Substitutions in a nanobody against 3-hydroxyacyl-ACP dehydratase

The target is 3-hydroxyacyl-ACP dehydratase from Bacteroidota: MLLNDLYTIDKIIPRDTGNTILVEIRLNPDHDIFKGHFPGDPVLPGVCIIQILKEIVSRQMRMDLLIDKIISARFLSIIDPGADTVINFDLELESGTKDTHILCNASIYSGTKVFCRYKGTFKLLQK

The starting nanobody, numbered sequentially rather than by an antibody scheme: DVQLVESGGGLVQAGGSLRVSCAASGRTLSLKTMGWFRQAPGKEREFVAAILLVNGNTYYADSVKGRFTISRDSAKNTVYLQMNSLKPEDTAVYYCAAARLYLFNLRLLGKNADYWGQGTQVTVSS

Predicted complex (target, then binder):
């Protein structure tokens, strides 16, 4: 779990339309992952973006989720944790094709700088 | 095609209790969220309570929190609203709503509802 280790949640802004939320996170630029990825040139790994996305949805829905399918993941700009410390996750949920699946669309950005556009499914873990 | 049918409305004295039910029929496996709304004469329909069918997560309007309880049956095709400590201002037609979406914010069920019931009258006398 990366929450309260790699990042913290600063704000959760519910939307009045659609099935969307805006979540503002703050990265920990001193996290050890950035010493290895990459020394002198810290970059948030793309897999961490997807894990943070899953953790946000899992927390908001109070569901245990697995990453099921990545339909599209477009990494448009690198995230420098020192320069891009505060990041917005703009999420929309839709019904999946199966009852135990959730379709998620996301835009990850800071100001006008878009880091990632994501579309994929999460699977609800059953007990 | 899903149909929602409310039942259990009636006349009750202030301070009393009443339980209303909403039975879903048809393609009910597609339903993810169900909830209750109410509309008093001359007022806009307002959110009362909602439940996420898969895990039982609930959300209540401030005006009913602590007095009303939403629940679901084991088959997840019927939801109930237990209304305790009823007040005259709780008088309204109570409507059931259902959505095929896992909602981030259960209070927004009304804007995301795919199905609505026809309503059941609840009247609270002083």
């Amino acid at each position: 779990m990366l929450l309260n280790d790699l990042y913290t949640i600063d704000k959760i802004i519910p939307r009045d339309t659609g099935n969307t939320i805006l979540v503002e996170i703050r990265l920990n630029p001193d996290h050890d992952i950035f010493k290895g990825h990459f020394p002198g040139d810290p970059v948030l790994p793309g897999v961490c973006i997807i894990q943070i996305l899953k953790e946000i949805v899992s927390r908001q829905m109070r569901m245990d989720l697995l990453i099921d399918k990545i339909i599209s993941a477009r990494f448009l700009s690198i995230i420098d944790p020192g320069a891009d410390t505060v990041i917005n996750f703009d999420l929309e949920l839709e019904s999946g094709t199966k009852d135990t699946h959730i379709l998620c669309n996301a835009s990850i950005y800071s100001g006008t700088k878009v880091f990632c556009r994501y579309k994929g499914t999460f699977k609800l873990l059953q007990k | 095609d899903v149909q929602l049918v409310e039942s259990g409305g009636g006349l009750v004295q202030a301070g009393g209790s009443l339980r209303v039910s909403c039975a879903a029929s048809g393609r009910t496996l597609s339903l993810k969220t169900m909830g209750w709304f109410r509309q008093a004469p001359g007022k806009e329909r307002e959110f009362v309570a909602a439940i996420l069918l898969v895990n039982g997560n609930t959300y209540y309007a401030d005006s009913v929190k602590g007095r009303f309880t939403i629940s679901r049956d084991s088959a997840k095709n019927t939801v109930y609203l237990q209304m305790n400590s009823l007040k005259p201002e709780d008088t309204a037609v109570y409507y059931c709503a259902a959505a095929r979406l896992y909602l981030f914010n259960l209070r927004l069920l009304g804007k995301n509802a795919d199905y609505w019931g026809q309503g059941t009258q609840v009247t609270v006398s002083s």

All structures and binding effects here are computed, not measured.

Following K32->L + T58->A, the complex is predicted to be more stable, making this the current lead. In CDR1, K32 forms a salt bridge with target D99, whereas leucine packs against target E94, S95 and I102. CDR2 position 58 gives up a marginal contact with target R62. The nanobody also shifts: its L29 now covers D99, and its S30 and R100 backbones make new hydrogen bonds to target S95, though some CDR2 and CDR3 contacts go. Closer packing may outweigh an exposed salt bridge, but neither substitution is isolated.

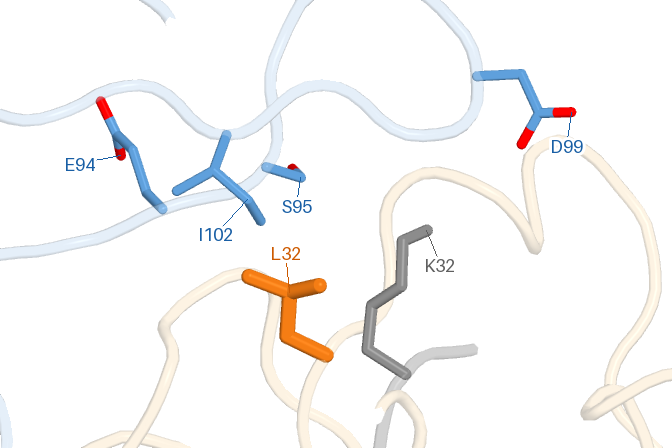
K32->L beside target E94, S95, D99 and I102, with the old side chain gray, the new one orange and target residues blue. Here and below, any dashes link polar atoms that lie close in one sampled model; the description keeps to bonds found in a majority of the models.

Honestly, the L29->G + Y102->H + L103->M mutant looks like a big step backward in predicted binding. It has no reliable docked position. In the current lead, CDR3 residue Y102 lies against target M61 and L93 and hydrogen-bonds to the backbones of Q60 and L93, while binder L103 rests on target N19. Histidine offers less hydrophobic surface, and glycine removes the side chain covering target D99, so either could contribute.

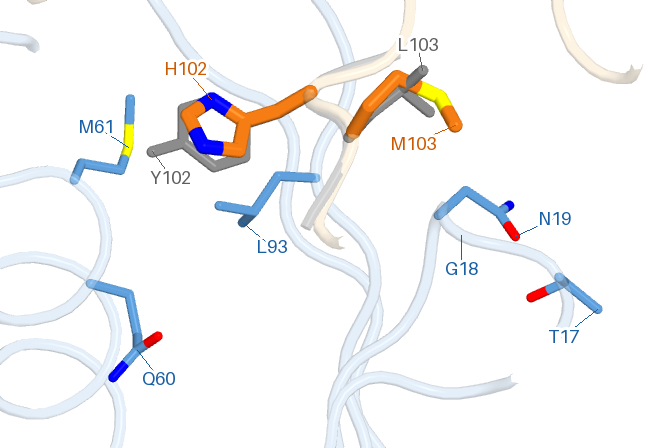
Y102->H and L103->M laid onto the earlier pose, near target N19, Q60, M61 and L93.

L29->F + S30->A + L32->P binding outlook: likely strongly negative. CDR1 loosens: F29 finds no stable partner, A30 only grazes target S95 and D99, and P32 keeps S95 but loses E94 and I102. Binder Y102 picks up those contacts while losing its bond to target Q60. Proline's short reach and constrained backbone may be a poor substitute for leucine.

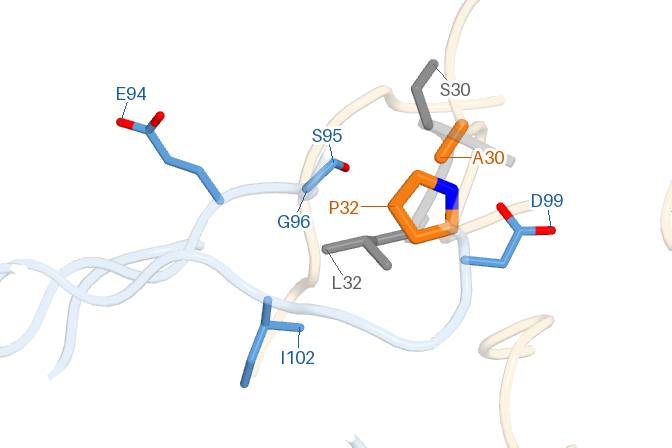
L32->P and S30->A near target E94, S95, D99 and I102.

After N55->V + L101->P + Y102->I, the binder is expected to bind far more loosely, and its placement is uncertain. Valine cannot reproduce the hydrogen bond from CDR2 residue N55 to the target M61 backbone. Proline replaces a leucine lying on target N19 and E94, and may distort CDR3 just where position 102, now without its ring, pairs with the target L93 strand.

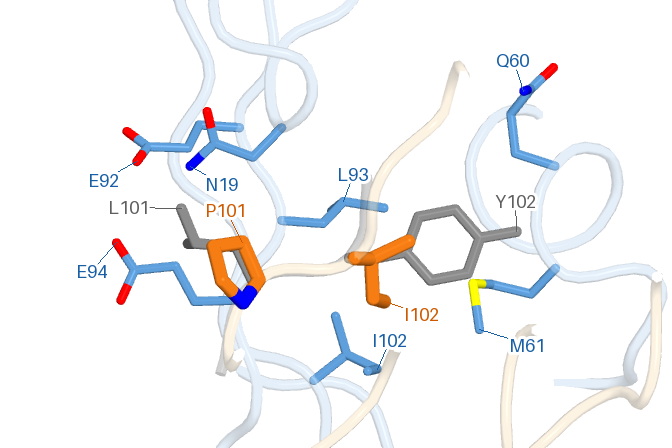
Y102->I and L101->P near target N19, M61, L93 and E94.

If N57->Q + L101->E + F104->H is applied, predicted binding falls sharply, with no convincing binding mode. Binder N57 only brushes target R62, but F104 fills a largely hydrophobic site formed by target N19, T20, I21, Q60, L91 and L93. A polar histidine probably suits that site poorly, and glutamate at 101 could be repelled by target E94.

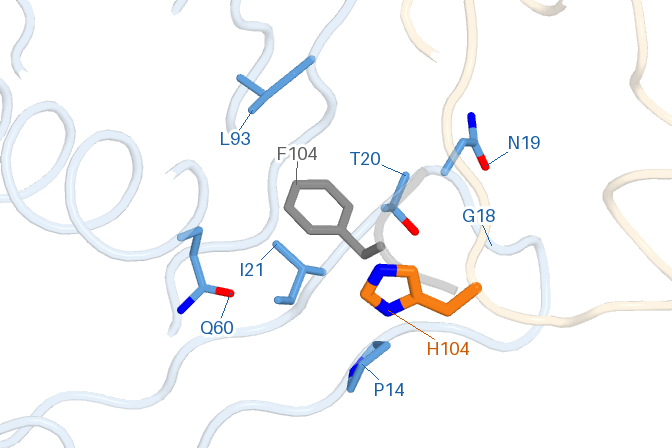
F104->H laid onto the earlier pose, among target N19, T20, I21, Q60 and L93.

The Y102->W variant is predicted to engage the target much less strongly than the current lead does. It cannot be placed with confidence. Tryptophan is bulkier and lacks the hydroxyl that tyrosine offers the target Q60 backbone, but the contacts do not establish why this background tolerates it so badly.

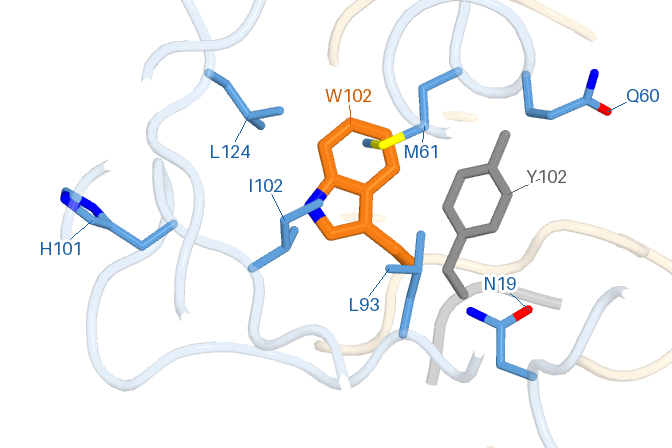
Y102->W near target Q60, M61, L93 and I102.

Following L101->F + L103->V, the modelled complex is much less stable. No dependable arrangement emerges. Both original leucines rest on target N19, and L101 also meets E94. The replacements are still hydrophobic, so shape may be the issue: a rigid ring and a shorter, beta-branched side chain now flank binder Y102.

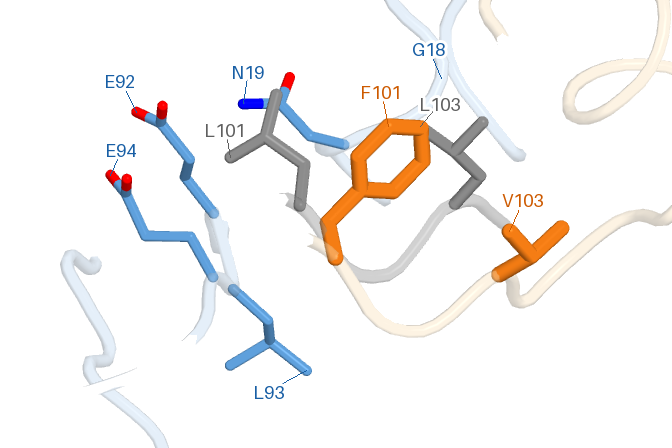
L101->F and L103->V near target N19, L93 and E94.

Honestly, the V54->I + Y102->F + L108->G mutant looks like a major setback for predicted binding. Its docking is unresolved. Binder V54 only skims target M61, M63 and L124. Phenylalanine drops the hydroxyl at 102, and glycine removes the CDR3 side chain lying on target G18 and makes the loop more flexible. Their effects cannot be separated.

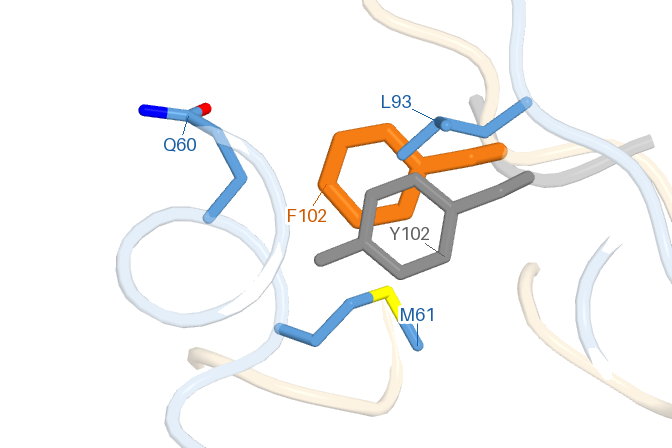
Y102->F beside target Q60, M61 and L93.

M34->S + N57->V + Y102->W binding outlook: likely positive, and this becomes the current lead. V57 packs against target R62, probably along the nonpolar stretch of its side chain. W102 keeps the packing on target M61 and L93 and the backbone pairing with L93, without the Q60 bond. CDR1 position 34 has no lasting target contact before or after. Since tryptophan alone fared so badly, S34, V57 or both apparently help accommodate it, and the tyrosine hydroxyl is dispensable in this setting.

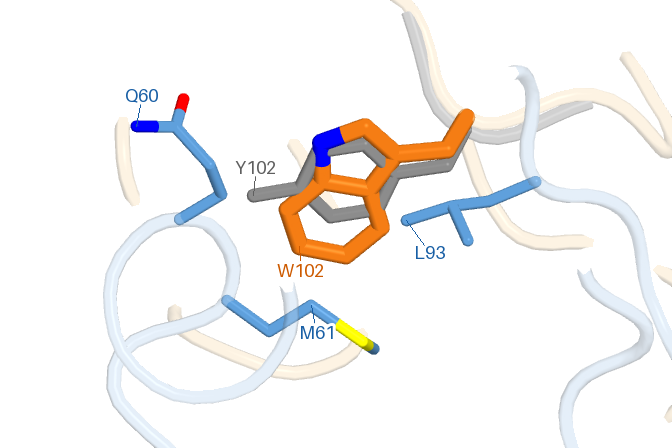
Y102->W against target Q60, M61 and L93.

After R100->N + L101->Q, the binder likely binds much more weakly, and the prediction settles on no clear pose. CDR3 residue R100 holds target S95 through both backbone and side chain, and asparagine may be too short to do the same. Glutamine also alters the surface facing target N19 and E94.

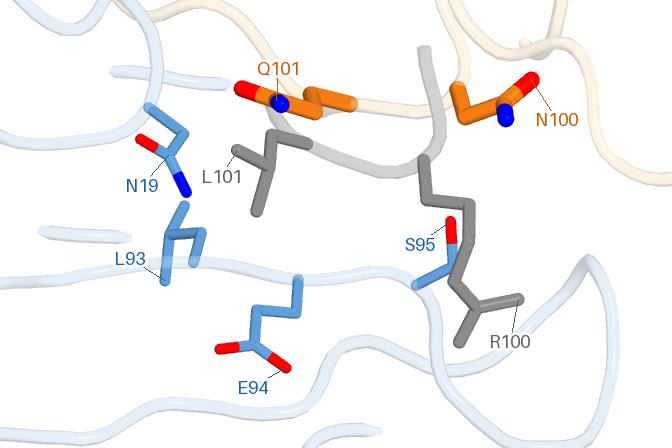
L101->Q and R100->N near target N19, L93, E94 and S95.

If L101->M + F104->I is applied, binding is expected to drop steeply. Again there is no trustworthy placement. Methionine is a mild change beside target N19 and E94, while isoleucine lacks the broad, flat ring that spans target I21, L91 and L93. I suspect position 104, though it is not changed alone.

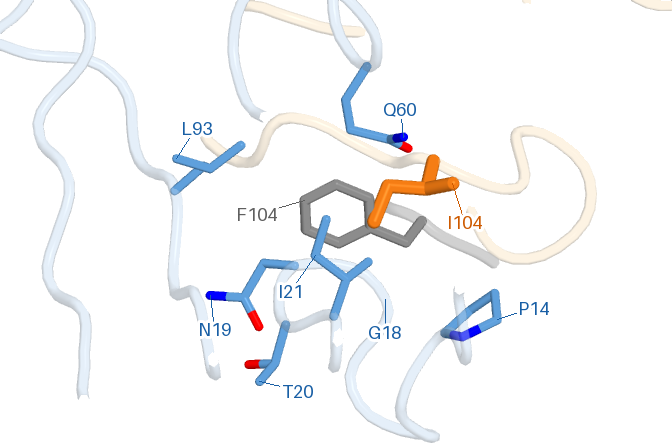
F104->I among target N19, T20, I21, Q60 and L93.

The L52->R variant engages the target far less strongly than the current lead in the prediction. Neither side chain at this CDR2 position holds a contact with the target. Even so, binder N55 loses its bond to target M61, V57 comes off R62, and binder R100 trades its bond to the S95 side chain for one to the backbone. The effect looks indirect, perhaps because a long, charged residue disturbs the packing that supports the loops.

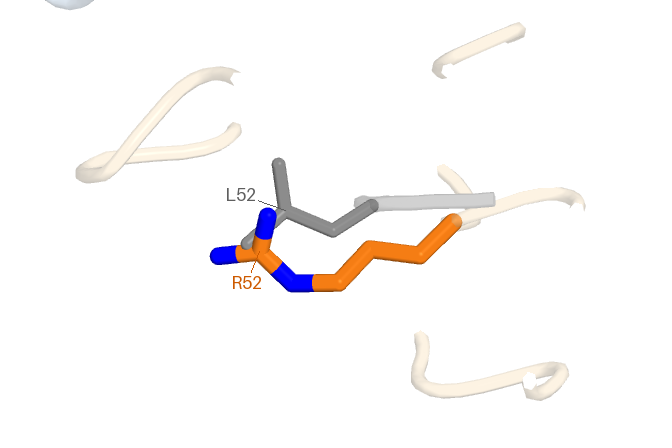
L52->R, with no target residue close enough to be drawn.

Following L101->K, the complex is computed to be more stable, and this variant takes over as the current lead. Lysine keeps the packing on target N19 and gives up that on E94. Its positive charge may suit the acidic surroundings, but no salt bridge appears, so the contacts alone do not explain the gain.

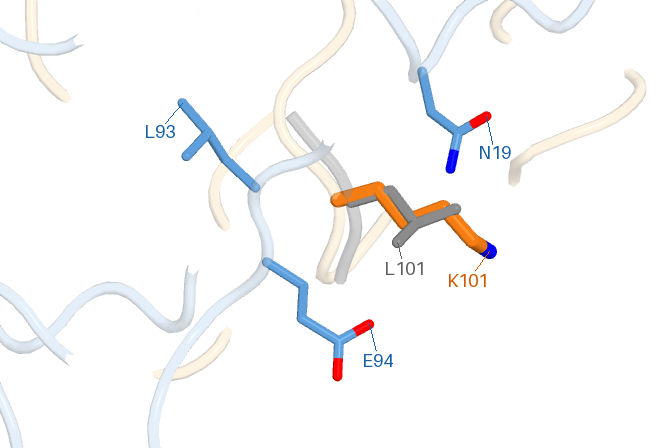
L101->K near target N19, L93 and E94.

Honestly, the L29->N + F104->N mutant looks like a large step down in predicted affinity. N29 stays on target D99 and adds a hydrogen bond. N104 bonds to the target T20 backbone and still touches T20 and I21, but loses N19, Q60, L91, L93 and the backbone pairing with G18. CDR2 contacts rearrange too. The new polar bonds apparently cannot make up for a vacated hydrophobic site.

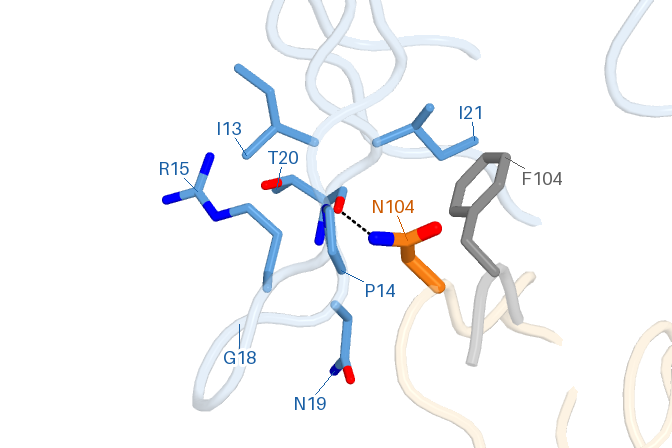
F104->N near target G18, N19, T20 and I21.

L29->F + N105->R + L108->V binding outlook: likely neutral, so the current lead stays. F29 spreads over target T97, K98 and D99. In CDR3, R105 keeps the backbone pairing with target G18 and adds packing on P14, D16 and G18, while the shorter V108 only skirts the loop that leucine rested on. Binder K111 lets go of target D16 and T17, and F104 trades target L91 for P14. Gains and losses plausibly cancel.

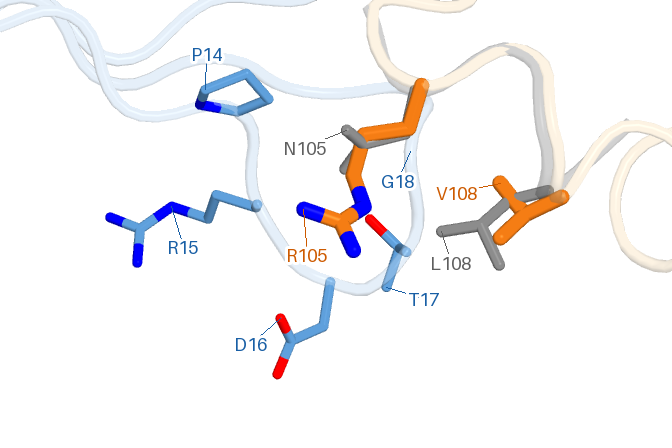
N105->R and L108->V along target P14, R15, D16, T17 and G18.

After L29->H, the binder is expected to bind about as before, and the substitution is not kept. Histidine still packs on target D99 and adds a hydrogen bond, which may merely replace one with water. Asparagine made the same contacts, which points to F104->N as the likelier cause of that earlier loss.

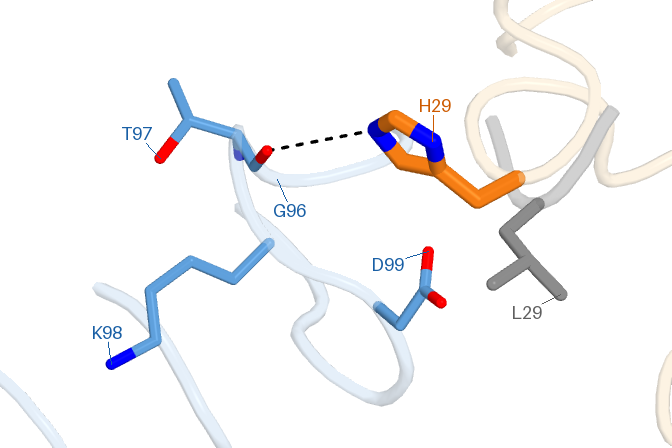
L29->H beside target G96, T97, K98 and D99.

The best design overall carries K32->L + M34->S + N57->V + T58->A + L101->K + Y102->W. It has a confidently modelled interface and is predicted to bind far better than the starting nanobody.

Its sequence: DVQLVESGGGLVQAGGSLRVSCAASGRTLSLLTSGWFRQAPGKEREFVAAILLVNGVAYYADSVKGRFTISRDSAKNTVYLQMNSLKPEDTAVYYCAAARKWLFNLRLLGKNADYWGQGTQVTVSS

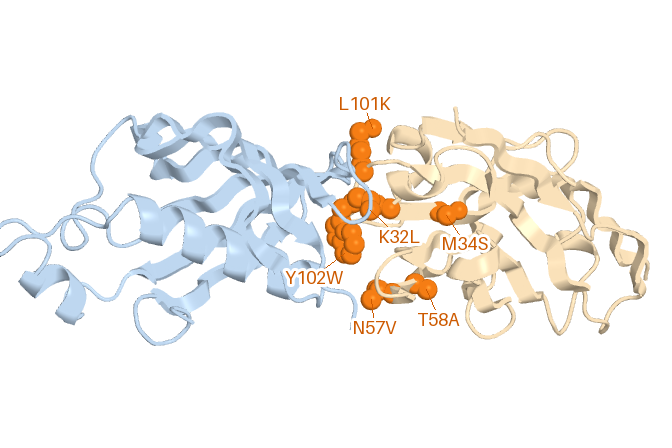
The final complex, with the target pale blue, the binder pale orange and side chains that differ from the start as orange spheres.

For this target, the predictions favor an interface carried by CDR3. Keep phenylalanine at binder 104, in the site around target I21, L91 and L93, and a large aromatic at 102 against target M61 and L93. Tryptophan is favored there only in the design that also has S34 and V57. Keep R100 on target S95, choose lysine over leucine at 101, and preserve the backbone pairing with target G18, L93 and S95.

Around that core, the favored design has binder L32 on target E94, S95 and I102, N55 bonding to the M61 backbone, V57 on R62, and L103 on N19. Binder 29 is more forgiving, accepting leucine or histidine against target D99. Avoid arginine at binder 52. Smaller or polar residues at 104 and prolines at 32 or 101 also look risky, although they appear only alongside other substitutions.